Scientist: The target is the Activator of Hsp90 ATPase homologue 1/2-like C-terminal domain-containing protein, and its site poses a mixed problem. Clusters of acidic side chains sit right beside exposed aromatic rings, so a binder has to answer negative charge and greasy surface at once. The starting binder is an 80-residue helical minibinder.
Target sequence: MANPQTQQAISLEVRRTIDAPRSKVYAAWTDPKQFEQWFPPEGFECKVADMDLRPGGSYRVGVKPADDDMFYAFGTYKEVRPPERLAFTWGWTDSDHDWNNSLVTIDFHDAGGKTEIVIKHEGFSSEAPRDEHTIGWNKCIDRVAQLVSKS
Starting binder sequence: MKELEKRAKELVEIVKEKALAKGREPDFYPSWLIFLRKYRKVARELGYDPDSKEAEEIFNKEWKILKEQLKEEWKKLKNQ

Co-folded model of the target and the binder:
């Protein structure tokens, strides 16, 4: 009989080249004020409540739709290696879904002065949340690219 | 599960109306996340396990309906 842990093999990967050096792209993820600019979907407010950038440090990032309460992405950093790697667990408050301890790993590869960002997100129990998070990460990367190209 | 399915259909209408009221093409991920949060809360209030196979099947069915309605109704609004 399959071990419940085999369902944690369901994962996503998003890969994109951004026309900016790794230091700028990495800072978009690790500077709270920059993070707040790209993370929320359009029309949502965003506030970084916690961002303790060290292995074992916690983060909480709130998003607020116009007519609903704020809810938070949250987790624990596993790796913080500027400018090349960030890893953290991932969940959403008010959702006790079994992927609320999933793992996000981001590699920032130098690509001739540009950045190839590779986001891997693993630990989904089914395909539906994996697919929806794929959409979300692709939208987030679009906004990161816009943010860092302006600076 | 009939009551949960009924409540899920009501949530589809609520989330759809809010998403379309923004006046721009709906973004599926935020709509999915809002619907998921509200659905799981309702399931727990009614005494159902939101992680049960039956509750997940209802969620996935109603989410598919919501996505199609968002696409269809946005298209109608753009063509007015």

Colleague: Every structure and every binding outcome we discuss is calculated by a model; none is a laboratory measurement. In the starting pose, binder helix 2 does most of the work. Its L33 lies against target F71 and W92, while R37, K38, R40 and R44 pair with target aspartates. Helix 3 adds W63 and K67 at target E132.

Scientist: Start with R37->N/N60->E. R37 is on helix 2, touching target F71 and paired with D94; N60 is on helix 3, near target A128. What happens?

Colleague: The variant is predicted to bind about as well as the parent, so the parent stays. N37 still touches F71 but loses the charge pair with D94, while E60 gains an H-bond to target S126. The pose also shifts, and binder R44 now pairs with D94. That replacement may help offset the lost charge at 37.

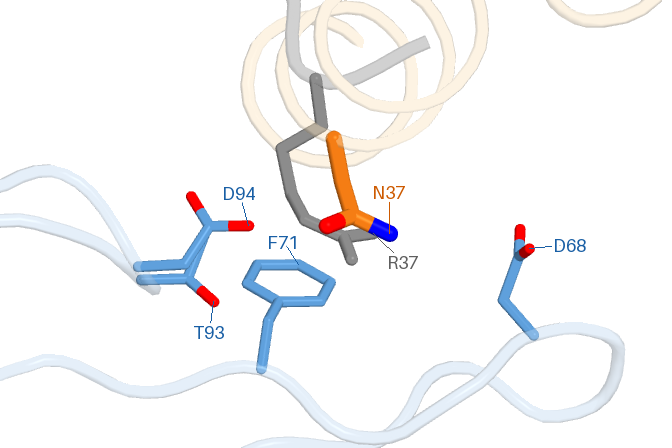
Close-up of R37->N, with the old side chain in gray, the new one in orange and target residues D68, F71, T93 and D94 in blue. Here and below, any dashes link polar atoms that lie close in one sampled model; the text counts only contacts that most of the models share.

Scientist: Next is I34->M/R40->Q, both on helix 2. I34 rests on target P65; R40 pairs with target D96 and touches H97.

Colleague: This variant is less likely to bind, by the model, and is not kept. M34 reaches more of the target, adding F44 and D68, but Q40 swaps the D96 salt bridge for an H-bond to H97. Losing a positive charge beside an aspartate is a plausible cost, though the two edits aren't separated.

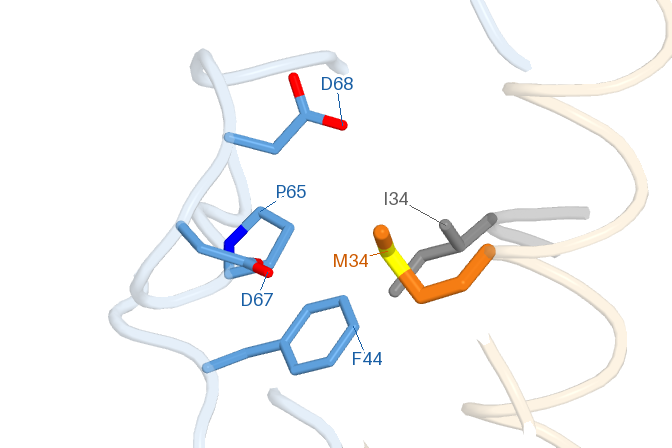
Close-up of I34->M with target residues F44, P65, D67 and D68.

Scientist: Now W32->F, a single edit on helix 2. W32 lies against target P129, E132 and H133. What does a smaller aromatic do?

Colleague: It is predicted to be strongly advantageous, and F32 joins the parent. F32 keeps P129 and E132 but gives up H133. The pose shifts: binder D27 pairs with target K139 and R37 with D69, while R24 loses its salt bridge with E42. Perhaps the smaller ring lets the helix settle into a better arrangement.

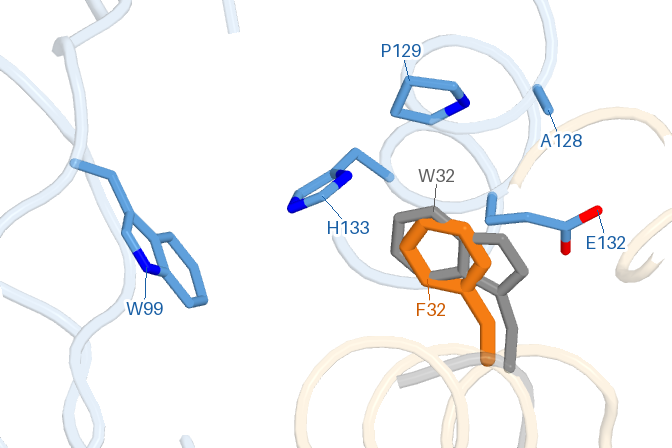
Close-up of W32->F with target residues W99, A128, P129, E132 and H133.

Scientist: With F32 in place, try Y29->F/W63->R. Y29, on helix 2, touches target P41, E132, H133 and G136. W63, on helix 3, H-bonds to E132 and lies against it.

Colleague: The pair is predicted to be badly damaging, so both parent residues stay. F29 trades P41 for target W92. R63 forms a salt bridge with E132 and touches A128, but the tryptophan's H-bond is gone. Elsewhere, R44 loses D94 and E56 loses its H-bond to S125. Those losses may contribute, but this variant can't say which edit does the harm.

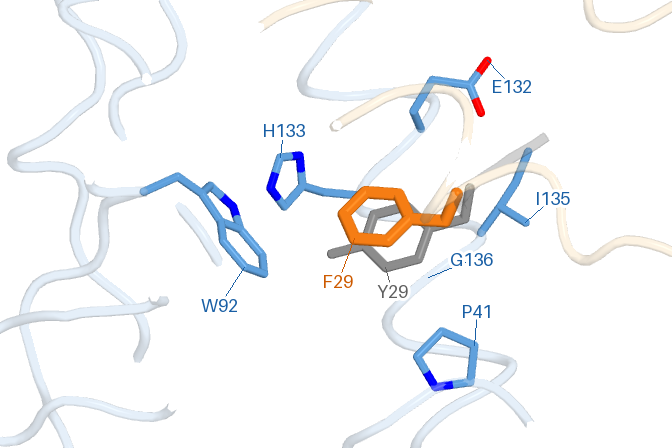
Close-up of Y29->F with target residues P41, W92, E132, H133, I135 and G136.

Scientist: What about R40->F/R44->V, further along helix 2? In the parent, R40 now lies on target W99, and R44 pairs with D94 and H-bonds to H97.

Colleague: By the model, this variant is far less likely to bind, and it is dropped. F40 moves to target S95 and H97, and V44 has no lasting contact. Removing two positive charges from an acidic patch probably hurts, but the share belonging to each edit is unknown.

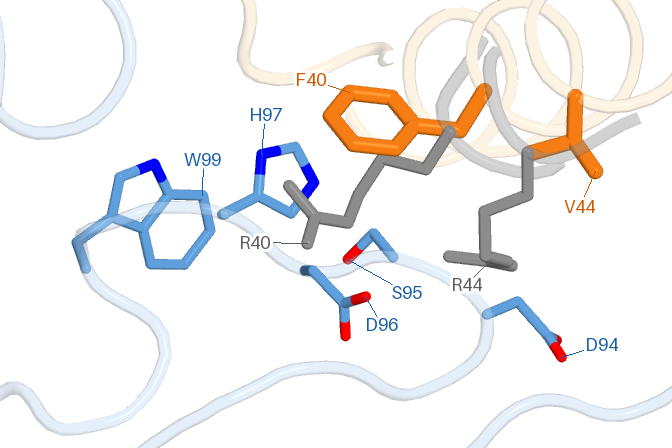
Close-up of R40->F/R44->V with target residues D94, S95, D96, H97 and W99.

Scientist: And F32->L/R37->M? F32 touches target P129 and E132; R37 pairs with D68 and D69 and lies on F71.

Colleague: It is predicted to bind much worse, so F32 and R37 remain. L32 keeps only E132. M37 touches F71, W92, T93 and D94 but can't form salt bridges, although binder K18 picks up D68. Loss of the aromatic ring, the charge or both could be responsible.

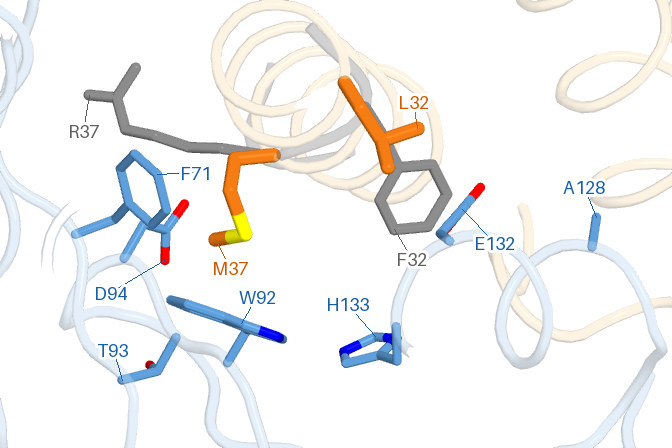
Close-up of F32->L/R37->M with target residues F71, W92, T93, D94, A128, E132 and H133.

Scientist: Turn to helix 3: E56->N, where E56 H-bonds to target S125.

Colleague: That edit is predicted to be damaging, and E56 stays. N56 is only marginally in contact with S125, and the H-bond disappears. Asparagine is both shorter and uncharged, so either property could explain the loss.

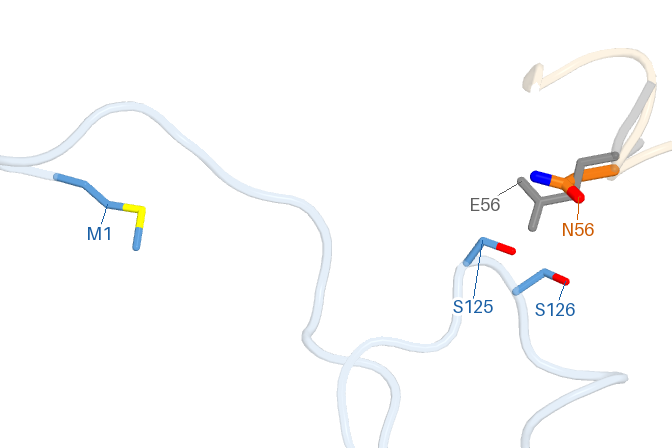
Close-up of E56->N with target residues M1, S125 and S126.

Scientist: Consider F28->L on helix 2. F28 sits at the edge of the interface, just grazing target E132.

Colleague: The model expects far weaker binding, so F28 is retained. L28 grazes E132 in much the same way, and the only other listed change is that binder Y29 loses target P41. Those contacts don't account for so large a drop.

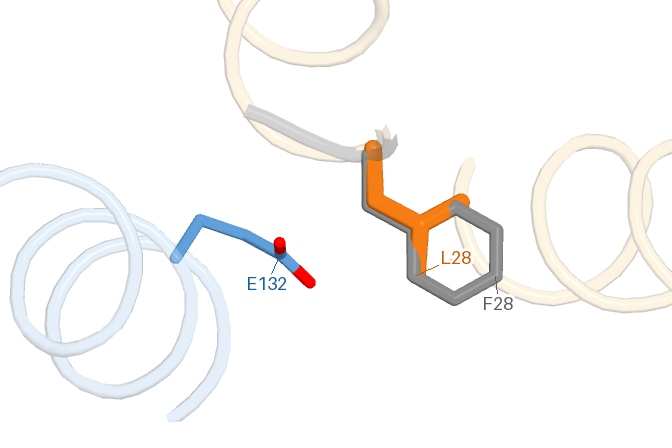
Close-up of F28->L with target residue E132.

Scientist: Same position, different chemistry: F28->Q/D51->E. D51 is in a loop and touches target M1.

Colleague: No clear change is predicted, and the parent is unchanged. Q28 makes an H-bond to target E132, while E51 moves to the fringe of D98 and W99. Against that, D27 loses its salt bridge with K139 and Y29 loses H133. The gains and losses may roughly cancel.

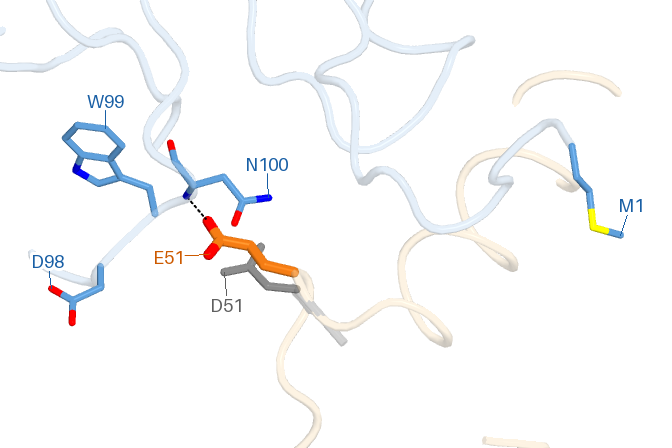
Close-up of D51->E with target residues M1, D98, W99 and N100.

Scientist: R37->E reverses the charge at a position that pairs with target D68 and D69. How does it fare alone?

Colleague: It is predicted to be tolerated, with binding about level, so R37 stays by default. E37 still touches F71 but sits near D94, a like charge. Binder K18 now pairs with D68 and K41 with D69, which may compensate for the missing arginine.

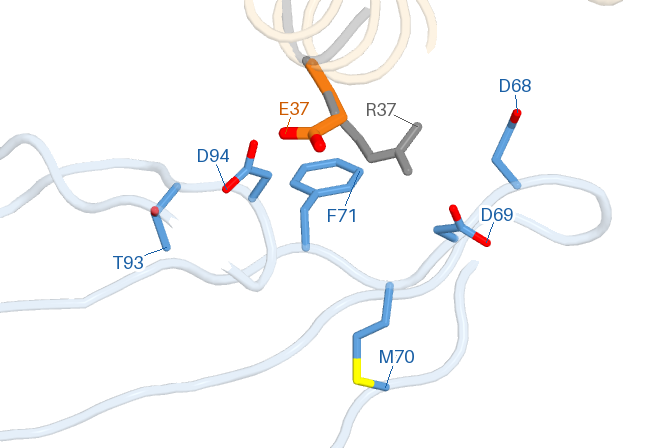
Close-up of R37->E with target residues D68, D69, M70, F71, T93 and D94.

Scientist: Back to helix 3 with E56->Q. Glutamine keeps the length of glutamate but not its charge.

Colleague: This variant is predicted to bind worse, and E56 is kept again. Q56 loses the H-bond to target S125, as N56 does. Since Q matches E in length, the missing negative charge is the likelier common cause.

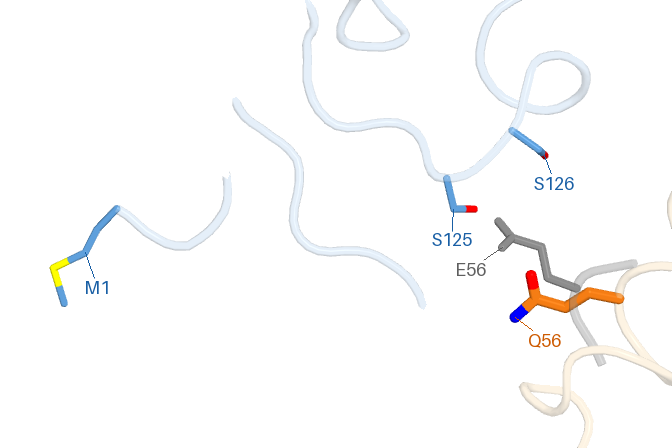
Close-up of E56->Q with target residues M1, S125 and S126.

Scientist: Now P30->G/R40->K on helix 2. P30 rests on target P41 and F44, R40 on W99.

Colleague: The pair is predicted to be advantageous, so G30 and K40 enter the parent. Oddly, both direct contacts thin out: G30 has only a light touch on P41 and F44, and K40 is marginal at D98. Elsewhere, D27 H-bonds to the backbone of target E42 and R37 reaches D94. The contacts don't clearly explain the gain, and the edits share the credit.

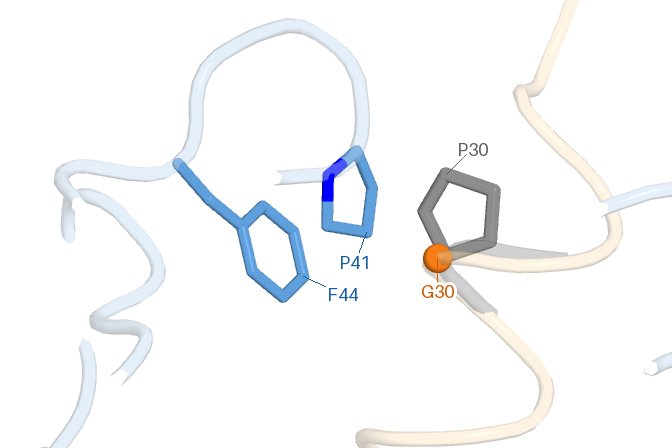
Close-up of P30->G with target residues P41 and F44.

Scientist: From that parent, F28->E puts an acid beside target E132. Does the like charge matter?

Colleague: The variant is more likely to bind, by the model, and E28 is carried forward. E28 lies against E132 and I135, more contact than F28 has, but with a like charge close by. That repulsion should be unfavorable, so the contacts leave the improvement unexplained.

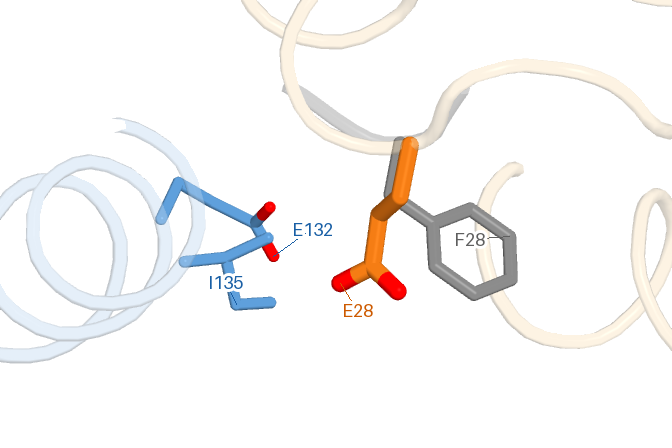
Close-up of F28->E with target residues E132 and I135.

Scientist: Take Y29->F/K40->L next. Y29 touches P41 and H-bonds to H133 on the target; K40 has no steady contact.

Colleague: Better binding is predicted, and F29 and L40 both join the parent. F29 gives up P41 and the H-bond but gains target W92. L40 settles against F71, H97 and W99. More nonpolar contact with aromatic residues is a reasonable explanation, though the edits can't be credited separately.

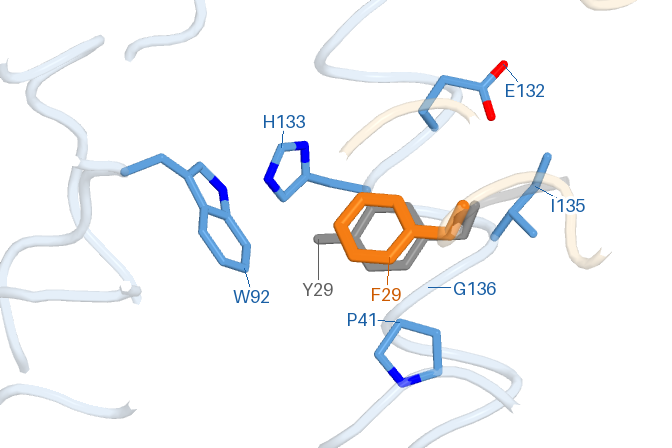
Close-up of Y29->F with target residues P41, W92, E132, H133, I135 and G136.

Scientist: How about E28->Y/D51->V? E28 touches E132 and I135; D51 is at the fringe of H97, D98 and W99.

Colleague: It is predicted to be damaging, so E28 and D51 stay. Y28 loses I135 and only skims E132, whereas V51 gains a firm contact with W99. Binder E56 also loses S125 contact and its H-bond to S126. That weakened serine contact may matter, but the edits are not isolated.

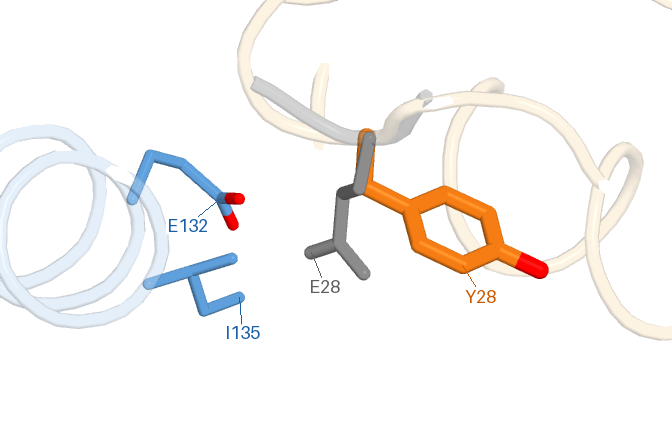
Close-up of E28->Y with target residues E132 and I135.

Scientist: Two gentler changes on helix 2: I34->V/R44->K. I34 touches target F44 and P65; R44 pairs with D94 and D96.

Colleague: Predicted binding is essentially unchanged, and the parent stands. V34 keeps both contacts, and K44 keeps D96 but loses D94. Each edit preserves the character of its side chain, which probably explains the tolerance.

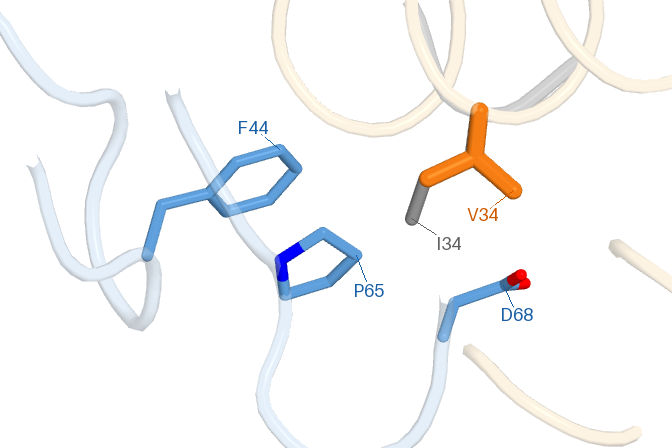
Close-up of I34->V with target residues F44, P65 and D68.

Scientist: And F32->Y, which adds a hydroxyl to the ring against P129 and E132?

Colleague: The edit is predicted to be neutral, so F32 remains. Y32 keeps both contacts and adds H133. The aromatic ring is retained, which may be why little changes.

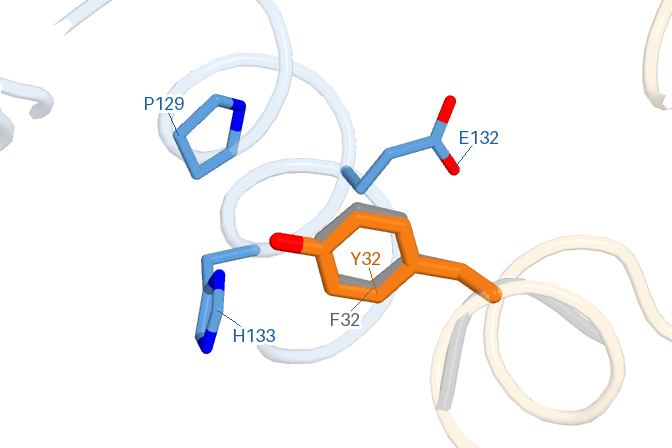
Close-up of F32->Y with target residues P129, E132 and H133.

Scientist: Finally, E28->L/F29->Y. What does the model say?

Colleague: It predicts a severe loss of binding, and the parent holds. L28 loses I135 and leaves only a slight contact with E132; Y29 swaps target W92 for P41. Binder K22 also loses its salt bridge with D67, and N60 loses A128. Lost charge pairing may contribute, but neither edit can be blamed alone.

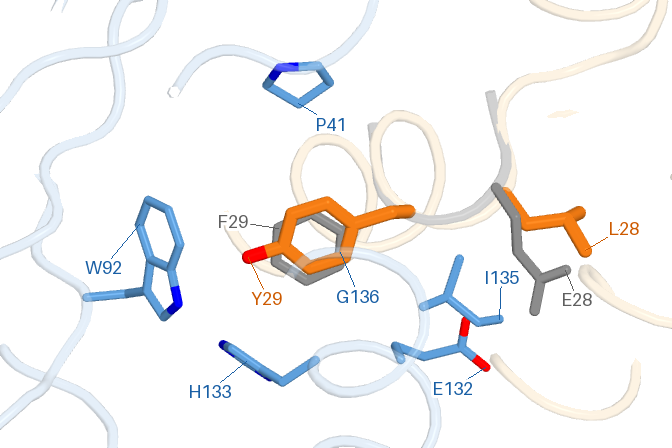
Close-up of E28->L/F29->Y with target residues P41, W92, E132, H133, I135 and G136.

Scientist: So which design stands at the end?

Colleague: The best carries F28->E, Y29->F, P30->G, W32->F and R40->L, and is predicted to bind far better than the start.
Final binder sequence: MKELEKRAKELVEIVKEKALAKGREPDEFGSFLIFLRKYLKVARELGYDPDSKEAEEIFNKEWKILKEQLKEEWKKLKNQ

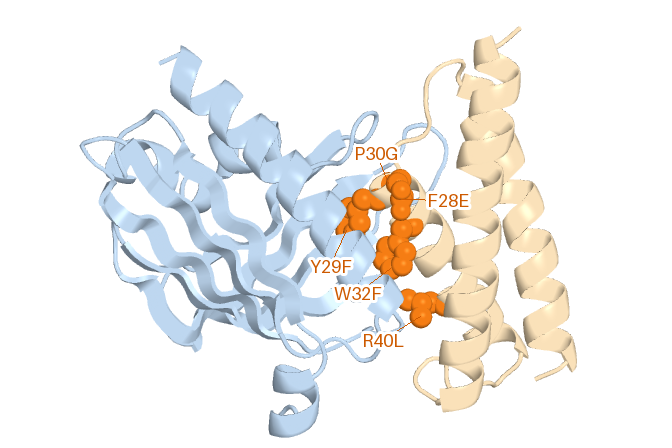
The whole final complex, target in pale blue and binder in pale orange, with side chains that differ from the start as orange spheres.

Scientist: What does this target want from a binder, then?

Colleague: The predictions favor a helix 2 that combines nonpolar and positive side chains. Position 32 wants an aromatic of modest size: F beats W, Y matches F, and L fares far worse alongside R37->M. L33, never varied, covers target F71 and W92. Position 34 accepts I or V at F44 and P65.

At position 40, L is in the best design, touching F71, H97 and W99, but it arrives with Y29->F. F40 fails alongside R44->V, so greasiness alone is no guarantee. Keep a positive charge at 44, near D94 and D96; K appears to serve as well as R. Position 37 is more forgiving, since even E is tolerated there.

On helix 3, keep E56 by S125 and S126, because both N and Q cost predicted binding. W63 is the safer choice at E132, though its replacement is tested only with Y29->F. At position 28, E is favored and L is best avoided, for reasons the contacts don't show. F29 and G30 belong to the best design, but their separate contributions remain open.